# Recognition of a DegP-like PDZ domain by a nanobody

A surface that combines an exposed strand edge, nonpolar side chains and basic loops poses several chemical problems at once. A partner must align its backbone with the strand, fit the nonpolar surface and accommodate the charges, all while paying for the water it displaces. Here that surface belongs to the PDZ domain of the probable periplasmic serine endoprotease DegP-like from Chlamydia pneumoniae, and the binder is a nanobody. Every structure and binding outcome below comes from prediction, and none from measurement.

Target sequence: EDGMSALQRVGIRVQNLTPETAKKLGIAPETKGILIISVEPGSVAASSGIAPGQLILAVNRQKVSSIEDLNRTLKDSNNENILLMVSQG

Starting nanobody: QVQLVESGGGLVQPGGSLRLSCAASGFTFSSYAMTWVRQAPGKGPEWIAVIFSDGEILRTDSTKGRFTISRDNAKNTLYLQMTSLKPEDTALYYCAKLKEKGFMMYIDYRGPGTQVTVSS

Predicted structure:
């Protein structure tokens, strides 16, 4: 299961942070990261307090800075649970 | 009430060392992951390292092993040992308490920070 599908299962849609989007959010344009763009109402992510505009910084205690990193980190996961470290929104 | 108070910053020459401390109160310190974050003028915040309640450490490559996070649960204190300091390490350094909710971990509280300035 790739990282995008794992995040969708818990109600999160993401994209790589672009310089354009970083500028709109007041973040330094060179910042790399995975941006949460939507959270499904009623989902596990919503009940956990996850919101659009937050950045994912690590998954299962592994640093991630792109969706490629996320997919690599999660491809060998045998566990349905994931631990996401996110920035404050 | 959660309080985090950083100390140990100051002016230091390139190549020097500093040890930052973060005194914590108002929560069960040993139960939470803690982190150090820095913010240089005109730049966004940059996390440096996380130390989990079980002692596991996650750190960035940007410091190239020059900085070591540690904790003393008996003293409710978080540390950052900095060595081989460079001018680009000049920043406001602050500690933060992380919160785990469900499968998520994020900054719950942060301190006001301590200034580190690396200059000749």
């Amino acid at each position: 299961e790739d990282g995008m599908s794992a995040l969708q299962r818990v109600g999160i849609r993401v994209q790589n942070l672009t310089p354009e989007t970083a500028k709109k959010l007041g973040i330094a344009p060179e910042t790399k990261g995975i941006l949460i763009i939507s959270v499904e109402p009623g989902s596990v992510a919503a009940s956990s307090g996850i919101a659009p505009g937050q950045l994912i910084l690590a998954v299962n205690r592994q640093k991630v800075s792109s969706i490629e990193d996320l997919n690599r980190t999660l491809k060998d996961s045998n566990n349905e649970n994931i631990l996401l470290m996110v920035s404050q929104g | 009430q959660v309080q985090l108070v950083e100390s140990g910053g100051g002016l230091v020459q390139p190549g020097g060392s500093l040890r930052l401390s973060c005194a914590a109160s108002g929560f069960t310190f040993s139960s939470y992951a803690m982190t150090w974050v820095r913010q240089a003028p005109g730049k966004g915040p940059e996390w440096i390292a996380v130390i989990f309640s079980d002692g596991e450490i996650l750190r960035t490559d940007s410091t190239k092993g020059r900085f070591t996070i540690s904790r003393d649960n008996a003293k409710n204190t978080l540390y950052l040992q900095m060595t081989s300091l460079k001018p680009e390490d000049t920043a406001l350094y602050y500690c933060a308490k992380l919160k785990e909710k469900g499968f998520m971990m994020y900054i719950d509280y942060r301190g006001p920070g301590t200034q580190v300035t690396v200059s000749s």

Numbering is sequential along each chain, not by an antibody scheme. At the start, the binder's CDR3 pairs with the backbone of target L84 and V86, while its CDR2 gathers around target R61. Each mutant is made from, and compared with, the reference, meaning the best design so far.

## F52Q and F103W

Together, F52Q in CDR2 and F103W in CDR3 are computed to be unfavorable. In the reference, F52 rests against target R61, and F103 sits in a pocket of target V10, V44, A45, I82 and L84. The mutant cannot be placed reliably, and neither mutation can be blamed alone.

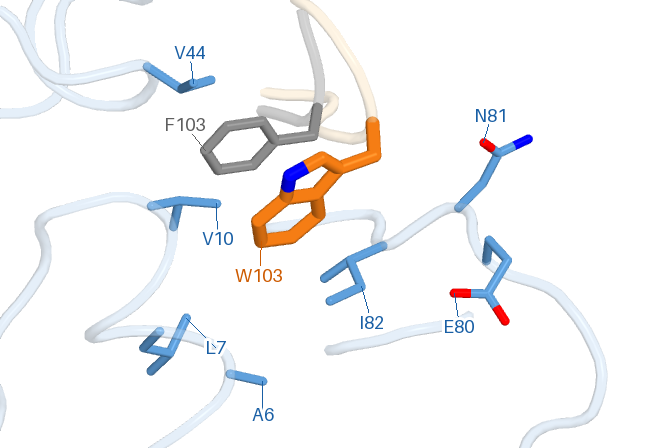
F103W near target V10, V44 and I82, with the old side chain gray, the new one orange and target residues blue. Throughout, dashed lines are the polar contacts of just the one model drawn; a bond that most other predictions lack is treated as absent in the text.

## K101L

The CDR3 mutant K101L is predicted to bind more weakly. The lysine hydrogen-bonds to the backbone of target S47 and lies against S48. Leucine's side chain cannot make that bond, but without a dependable model of the complex the cause stays open.

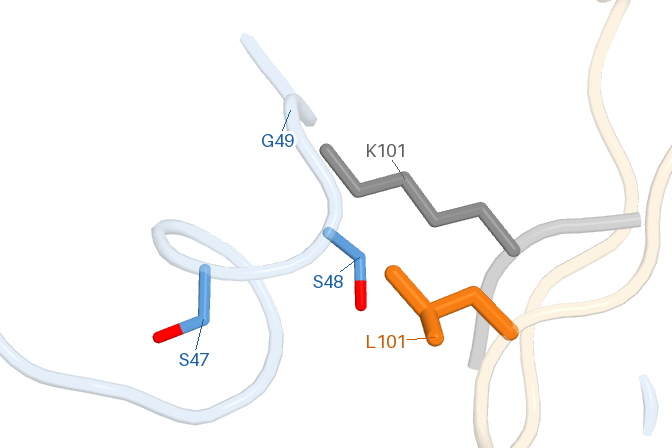
K101L beside target S47, S48 and G49.

## F103Y

F103Y is expected to reduce affinity. It adds a hydroxyl to the ring that occupies the target's nonpolar pocket. No trustworthy binding mode emerges, though extra length or the cost of burying a polar group could explain the loss.

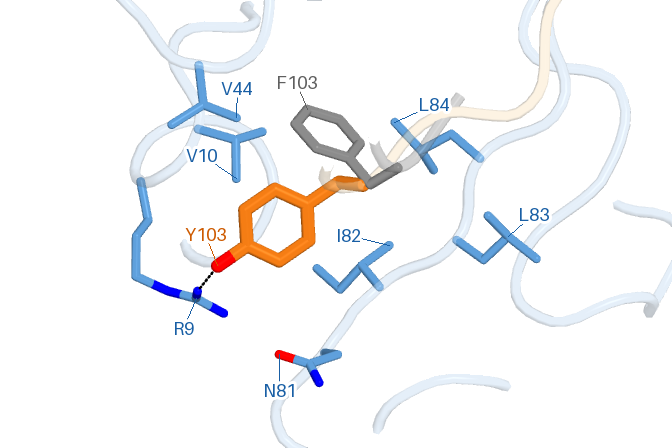
F103Y among target V10, V44, I82 and L84.

## F52E

Weaker binding is predicted for F52E, whose position on the target is uncertain. Glutamate could in principle pair with target R61, but it gives up the phenyl ring that lies against that arginine. A broad aromatic face may matter more here than opposite charge.

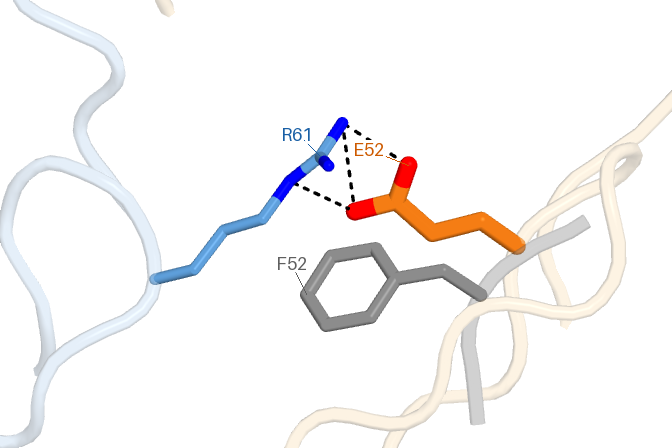
F52E next to target R61.

## V50T and F52I

The CDR2 pair V50T and F52I is computed to be unfavorable. Threonine adds polarity where valine touches target M85, and isoleucine removes the ring beside target R61. Either could be costly, and the modelled complex is too uncertain to separate them.

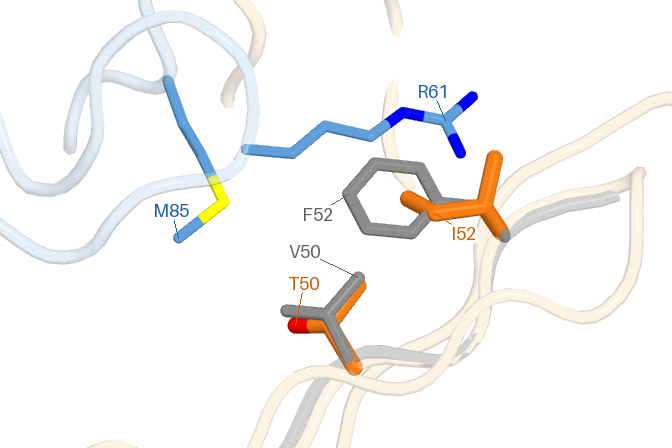
V50T and F52I laid onto the reference pose, with target R61 and M85.

## I107P

I107P, in CDR3, is expected to enhance affinity, and this mutant becomes the reference. Isoleucine only grazes target V86 and Q88, whereas proline settles against Q88. Proline also restricts the backbone, which may help hold the loop in a suitable shape.

Elsewhere, binder G44 gains a main-chain hydrogen bond with target G26. Target K63 gains a backbone hydrogen bond with binder R59 and a salt bridge with binder D61, while binder L58 loses contact with target Q62. The benefit may therefore be spread across the interface.

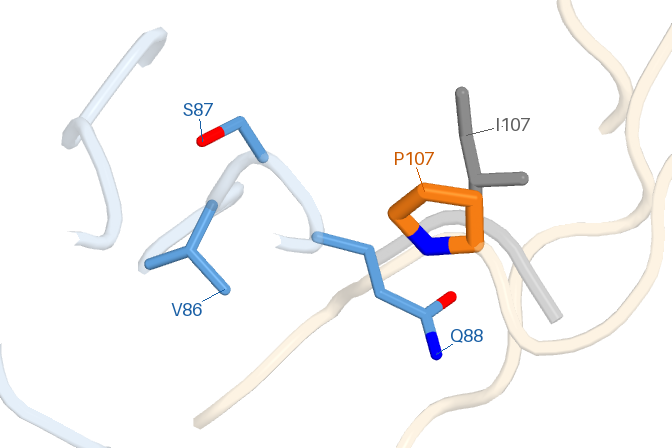
I107P beside target V86, S87 and Q88.

## D54L and Y106D

With D54L in CDR2 and Y106D in CDR3, the nanobody is predicted to bind far more weakly. Leucine cannot keep the salt bridge from D54 to target R61, and aspartate puts a charge where Y106 lightly touches target S48 and V86. The mutant has no reliable placement, and each mutation's share is unknown.

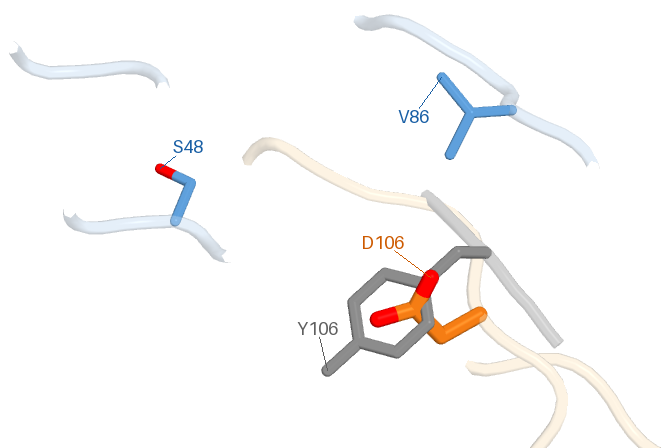
Y106D near target S48 and V86.

## V50Y

V50Y is computed to be unfavorable. Tyrosine keeps valine's contact with target M85 and also reaches L57. Binder F52 now touches target M85 too, and binder W47 exchanges target K63 for S87. This broader packing does not explain the loss.

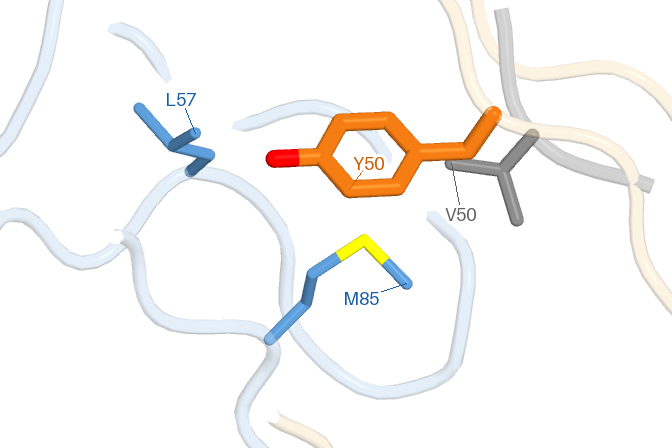
V50Y against target L57 and M85.

## K101Y

Reduced affinity is expected from K101Y. In the current reference, lysine only brushes target S47 and S48, while tyrosine rests against S48. The closer contact leaves the result unexplained, although a bulky, largely nonpolar group may suit these serines poorly.

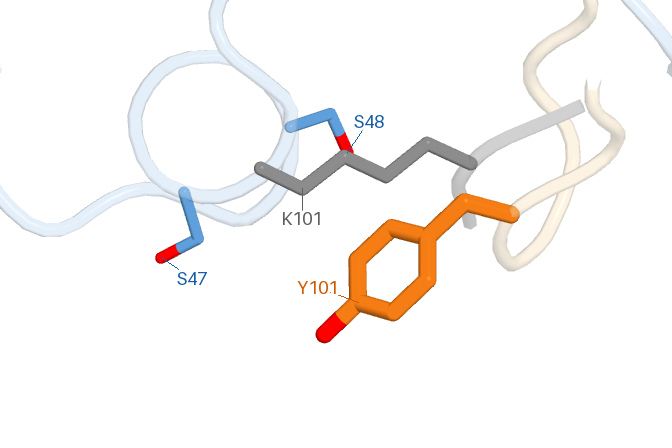
K101Y beside target S47 and S48.

## E56P and P107I

Combining E56P in CDR2 with the reversion P107I gives a mutant predicted to bind more weakly. The salt bridge from E56 to target R61 and the packing of P107 against target Q88 both dwindle to glancing contacts. Because the reversion undoes an earlier gain, the cost of E56P itself is unknown.

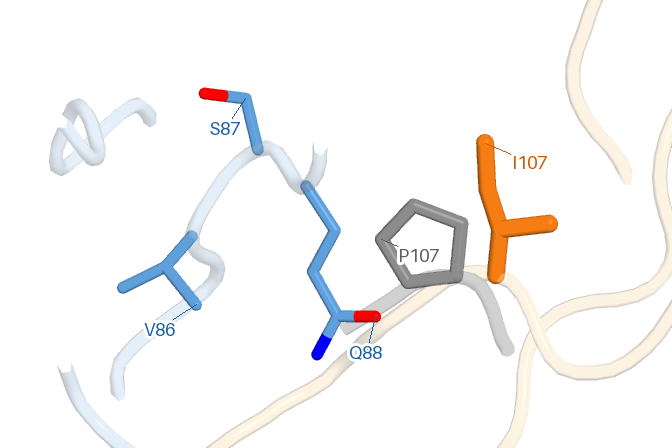
P107I near target V86, S87 and Q88.

## F52S

F52S is expected to reduce affinity sharply, and it yields no convincing complex. Serine is probably too small to replace the ring against target R61. Every mutant lacking F52 has fared worse, consistent with a preference for an aromatic face beside the arginine.

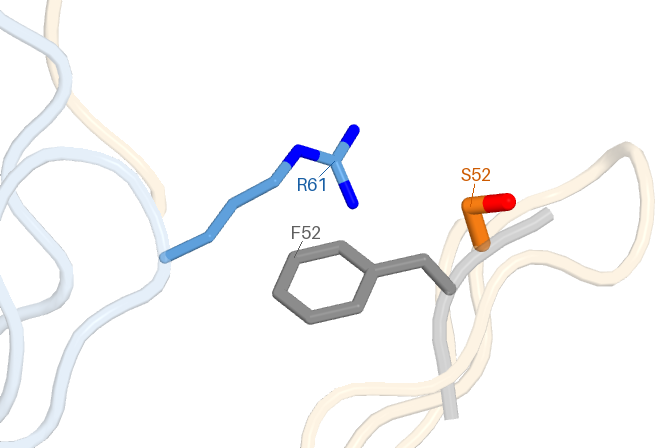
F52S next to target R61.

## M105W

The CDR3 mutation M105W is computed to be strongly unfavorable. Methionine lies against target L83 and M85 while its backbone hydrogen-bonds with L84 and V86. The mutant's binding geometry is unresolved, but a rigid indole may be too large to fit without disturbing the strand pairing.

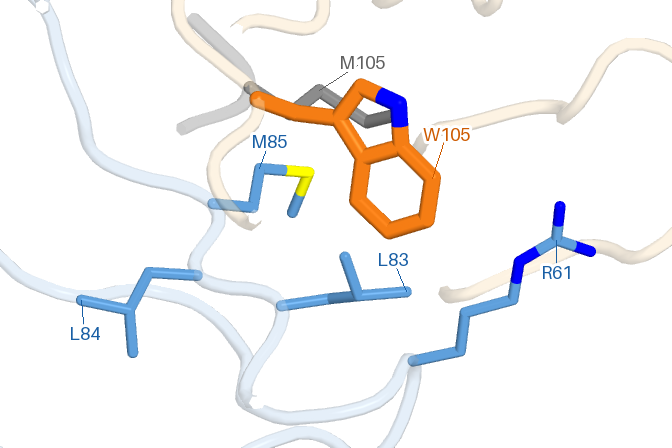
M105W with target R61, L83, L84 and M85.

## D54I

The D54I mutant is predicted to bind more weakly. Aspartate forms a salt bridge with target R61, which isoleucine scarcely reaches. This single mutation suggests that the charge pair contributes, even with binder E56 still present.

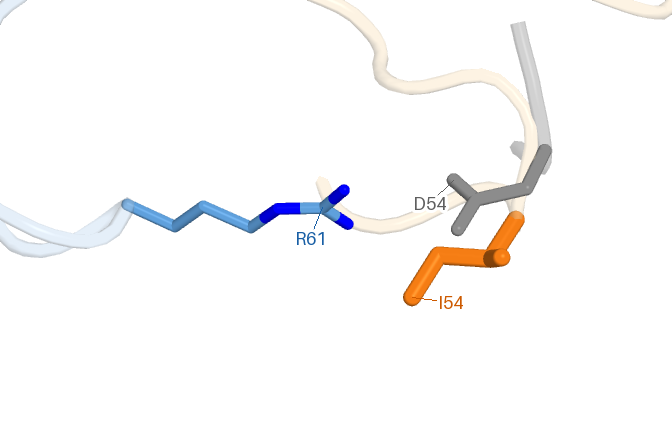
D54I beside target R61.

## L58Q

Much weaker binding is predicted for L58Q in CDR2. Leucine lies against target R61, and the glutamine mutant finds no well-defined placement. Arginine has a hydrocarbon stem as well as a charged tip, so a nonpolar neighbor may serve it better here than an amide.

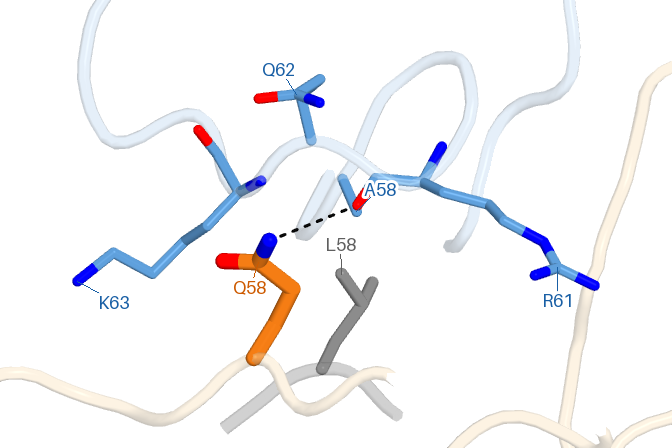
L58Q near target A58, R61, Q62 and K63.

## K101T

K101T is computed to be roughly neutral and is not carried forward. Threonine skims target S48, much as lysine skims S47 and S48. The positive charge thus seems dispensable, and the losses with leucine and tyrosine may reflect their nonpolar bulk.

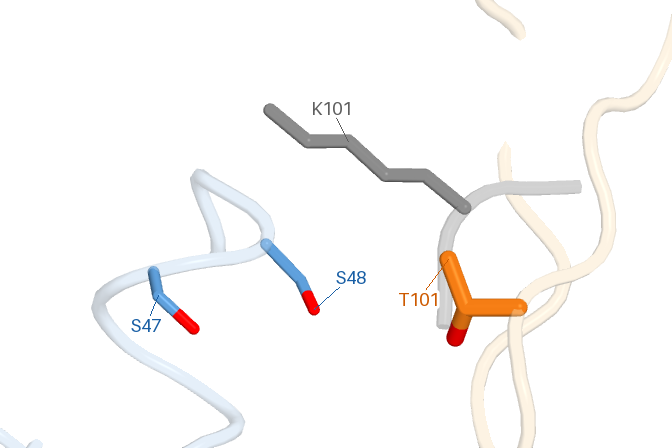
K101T beside target S47 and S48.

## F103I and M105L

F103I and M105L together are expected to enhance affinity greatly, and both enter the reference. Isoleucine retains the ring's contacts with target V10, V44, A45, I50 and I82. It no longer packs against target L84 but keeps their main-chain hydrogen bond, and adds a backbone hydrogen bond to target S48. Leucine preserves methionine's packing and strand pairing.

Binder W47 gains contact with target M85, and binder L58 with target Q62, while the hydrogen bonds from binder G44 and R59 to target G26 and K63 disappear. The branched aliphatic side chains may seat CDR3 better, but neither mutation can take the credit alone.

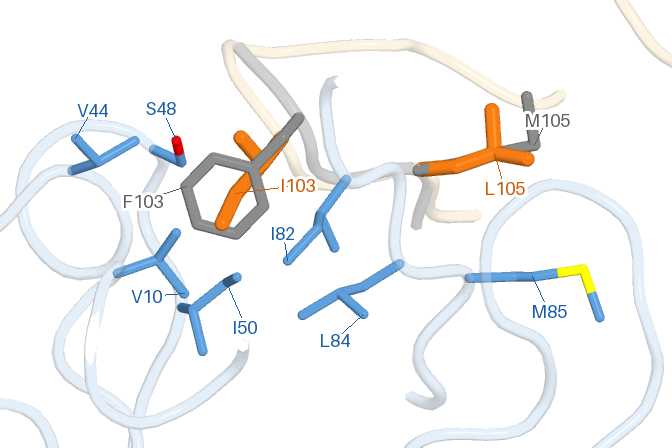
F103I and M105L among target V10, V44, S48, I50, I82, L84 and M85.

## V50W

The V50W mutant is predicted to bind far more tightly and becomes the reference. Tryptophan spans target L57 and M85, where valine reaches only M85. Binder W47 shifts from target K63 and M85 to S87, binder R59 regains its hydrogen bond to K63, and binder Y106 meets target G89.

Tyrosine at position 50 reaches the same target residues with the opposite outcome, so reach alone is no explanation. The indole may cover this nonpolar patch better than a phenol, but the two mutations are also made in different CDR3 backgrounds.

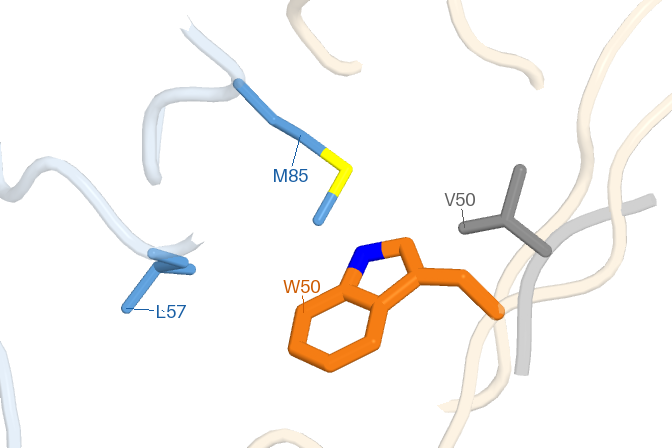
V50W against target L57 and M85.

## Y106S

Y106S is computed to be highly unfavorable. Tyrosine lies against target G89, whereas serine contacts V86. Binder L98 gains contact with target M85, but binder P107 loses its packing against target S87 and Q88. The ring may therefore help position its neighbor on this target loop.

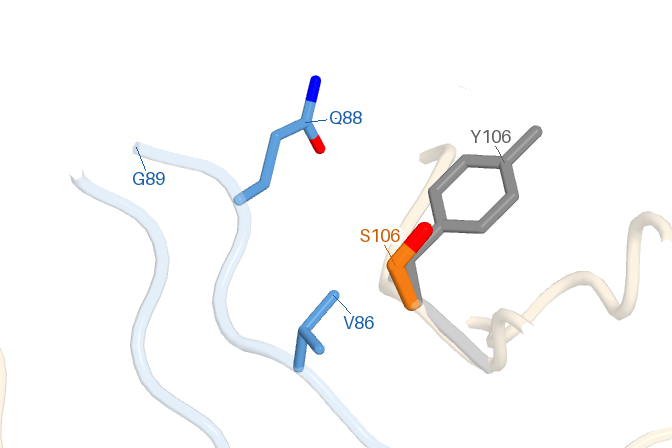
Y106S near target V86, Q88 and G89.

## I103N

I103N is expected to reduce affinity severely. Isoleucine fills the pocket of target V10, V44, A45, I50 and I82, and no credible complex is obtained with asparagine. The two are similar in size, so the likely penalty is stripping water from an amide in nonpolar surroundings.

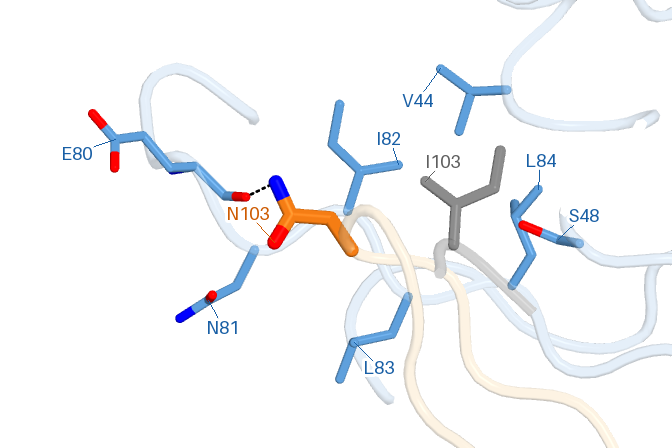
I103N with target V44, S48, I82 and L84.

## The best design in the series

The final reference carries V50W, F103I, M105L and I107P, and is predicted to bind far more tightly than the start. Its interface is modelled with confidence, although it leaves binder E46 near the like charge of target E30.

Final sequence: QVQLVESGGGLVQPGGSLRLSCAASGFTFSSYAMTWVRQAPGKGPEWIAWIFSDGEILRTDSTKGRFTISRDNAKNTLYLQMTSLKPEDTALYYCAKLKEKGIMLYPDYRGPGTQVTVSS

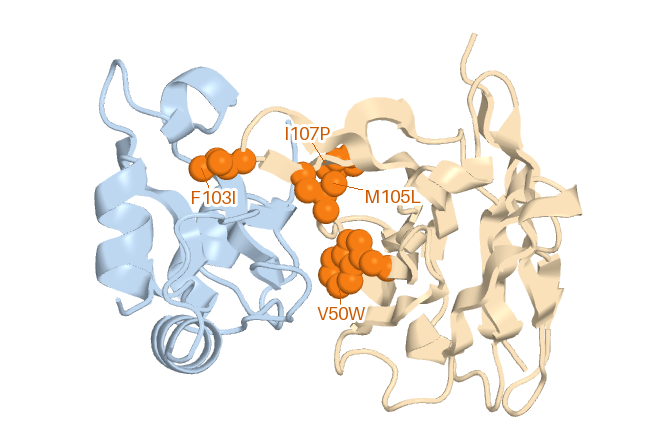
The whole final complex, with the target pale blue, the binder pale orange and side chains that differ from the start as orange spheres.

## What this target wants from a binder

The predictions favor a CDR3 that pairs its backbone with target L84 and V86 and presents aliphatic side chains along that strand. The best combination puts binder I103 in the nonpolar pocket and L105 against target L83 and M85. Next to them, binder Y106 and P107 suit the target loop from S87 to G89.

In CDR2, the predictions favor tryptophan at position 50 over target L57 and M85, at least alongside that CDR3. Target R61 is best met by mixed chemistry from the binder: aromatic F52, aliphatic L58 and acidic D54, with less direct evidence for E56. The binder's framework adds packing through W47 and a salt bridge from D61 to target K63.

On the binder, the predictions argue against polar replacements at 52, 58 and 103, tryptophan at 105, serine at 106 and loss of the acid at 54. Position 101 accepts lysine or threonine but is computed to disfavor leucine and tyrosine. At position 50, tyrosine should not be assumed to stand in for tryptophan.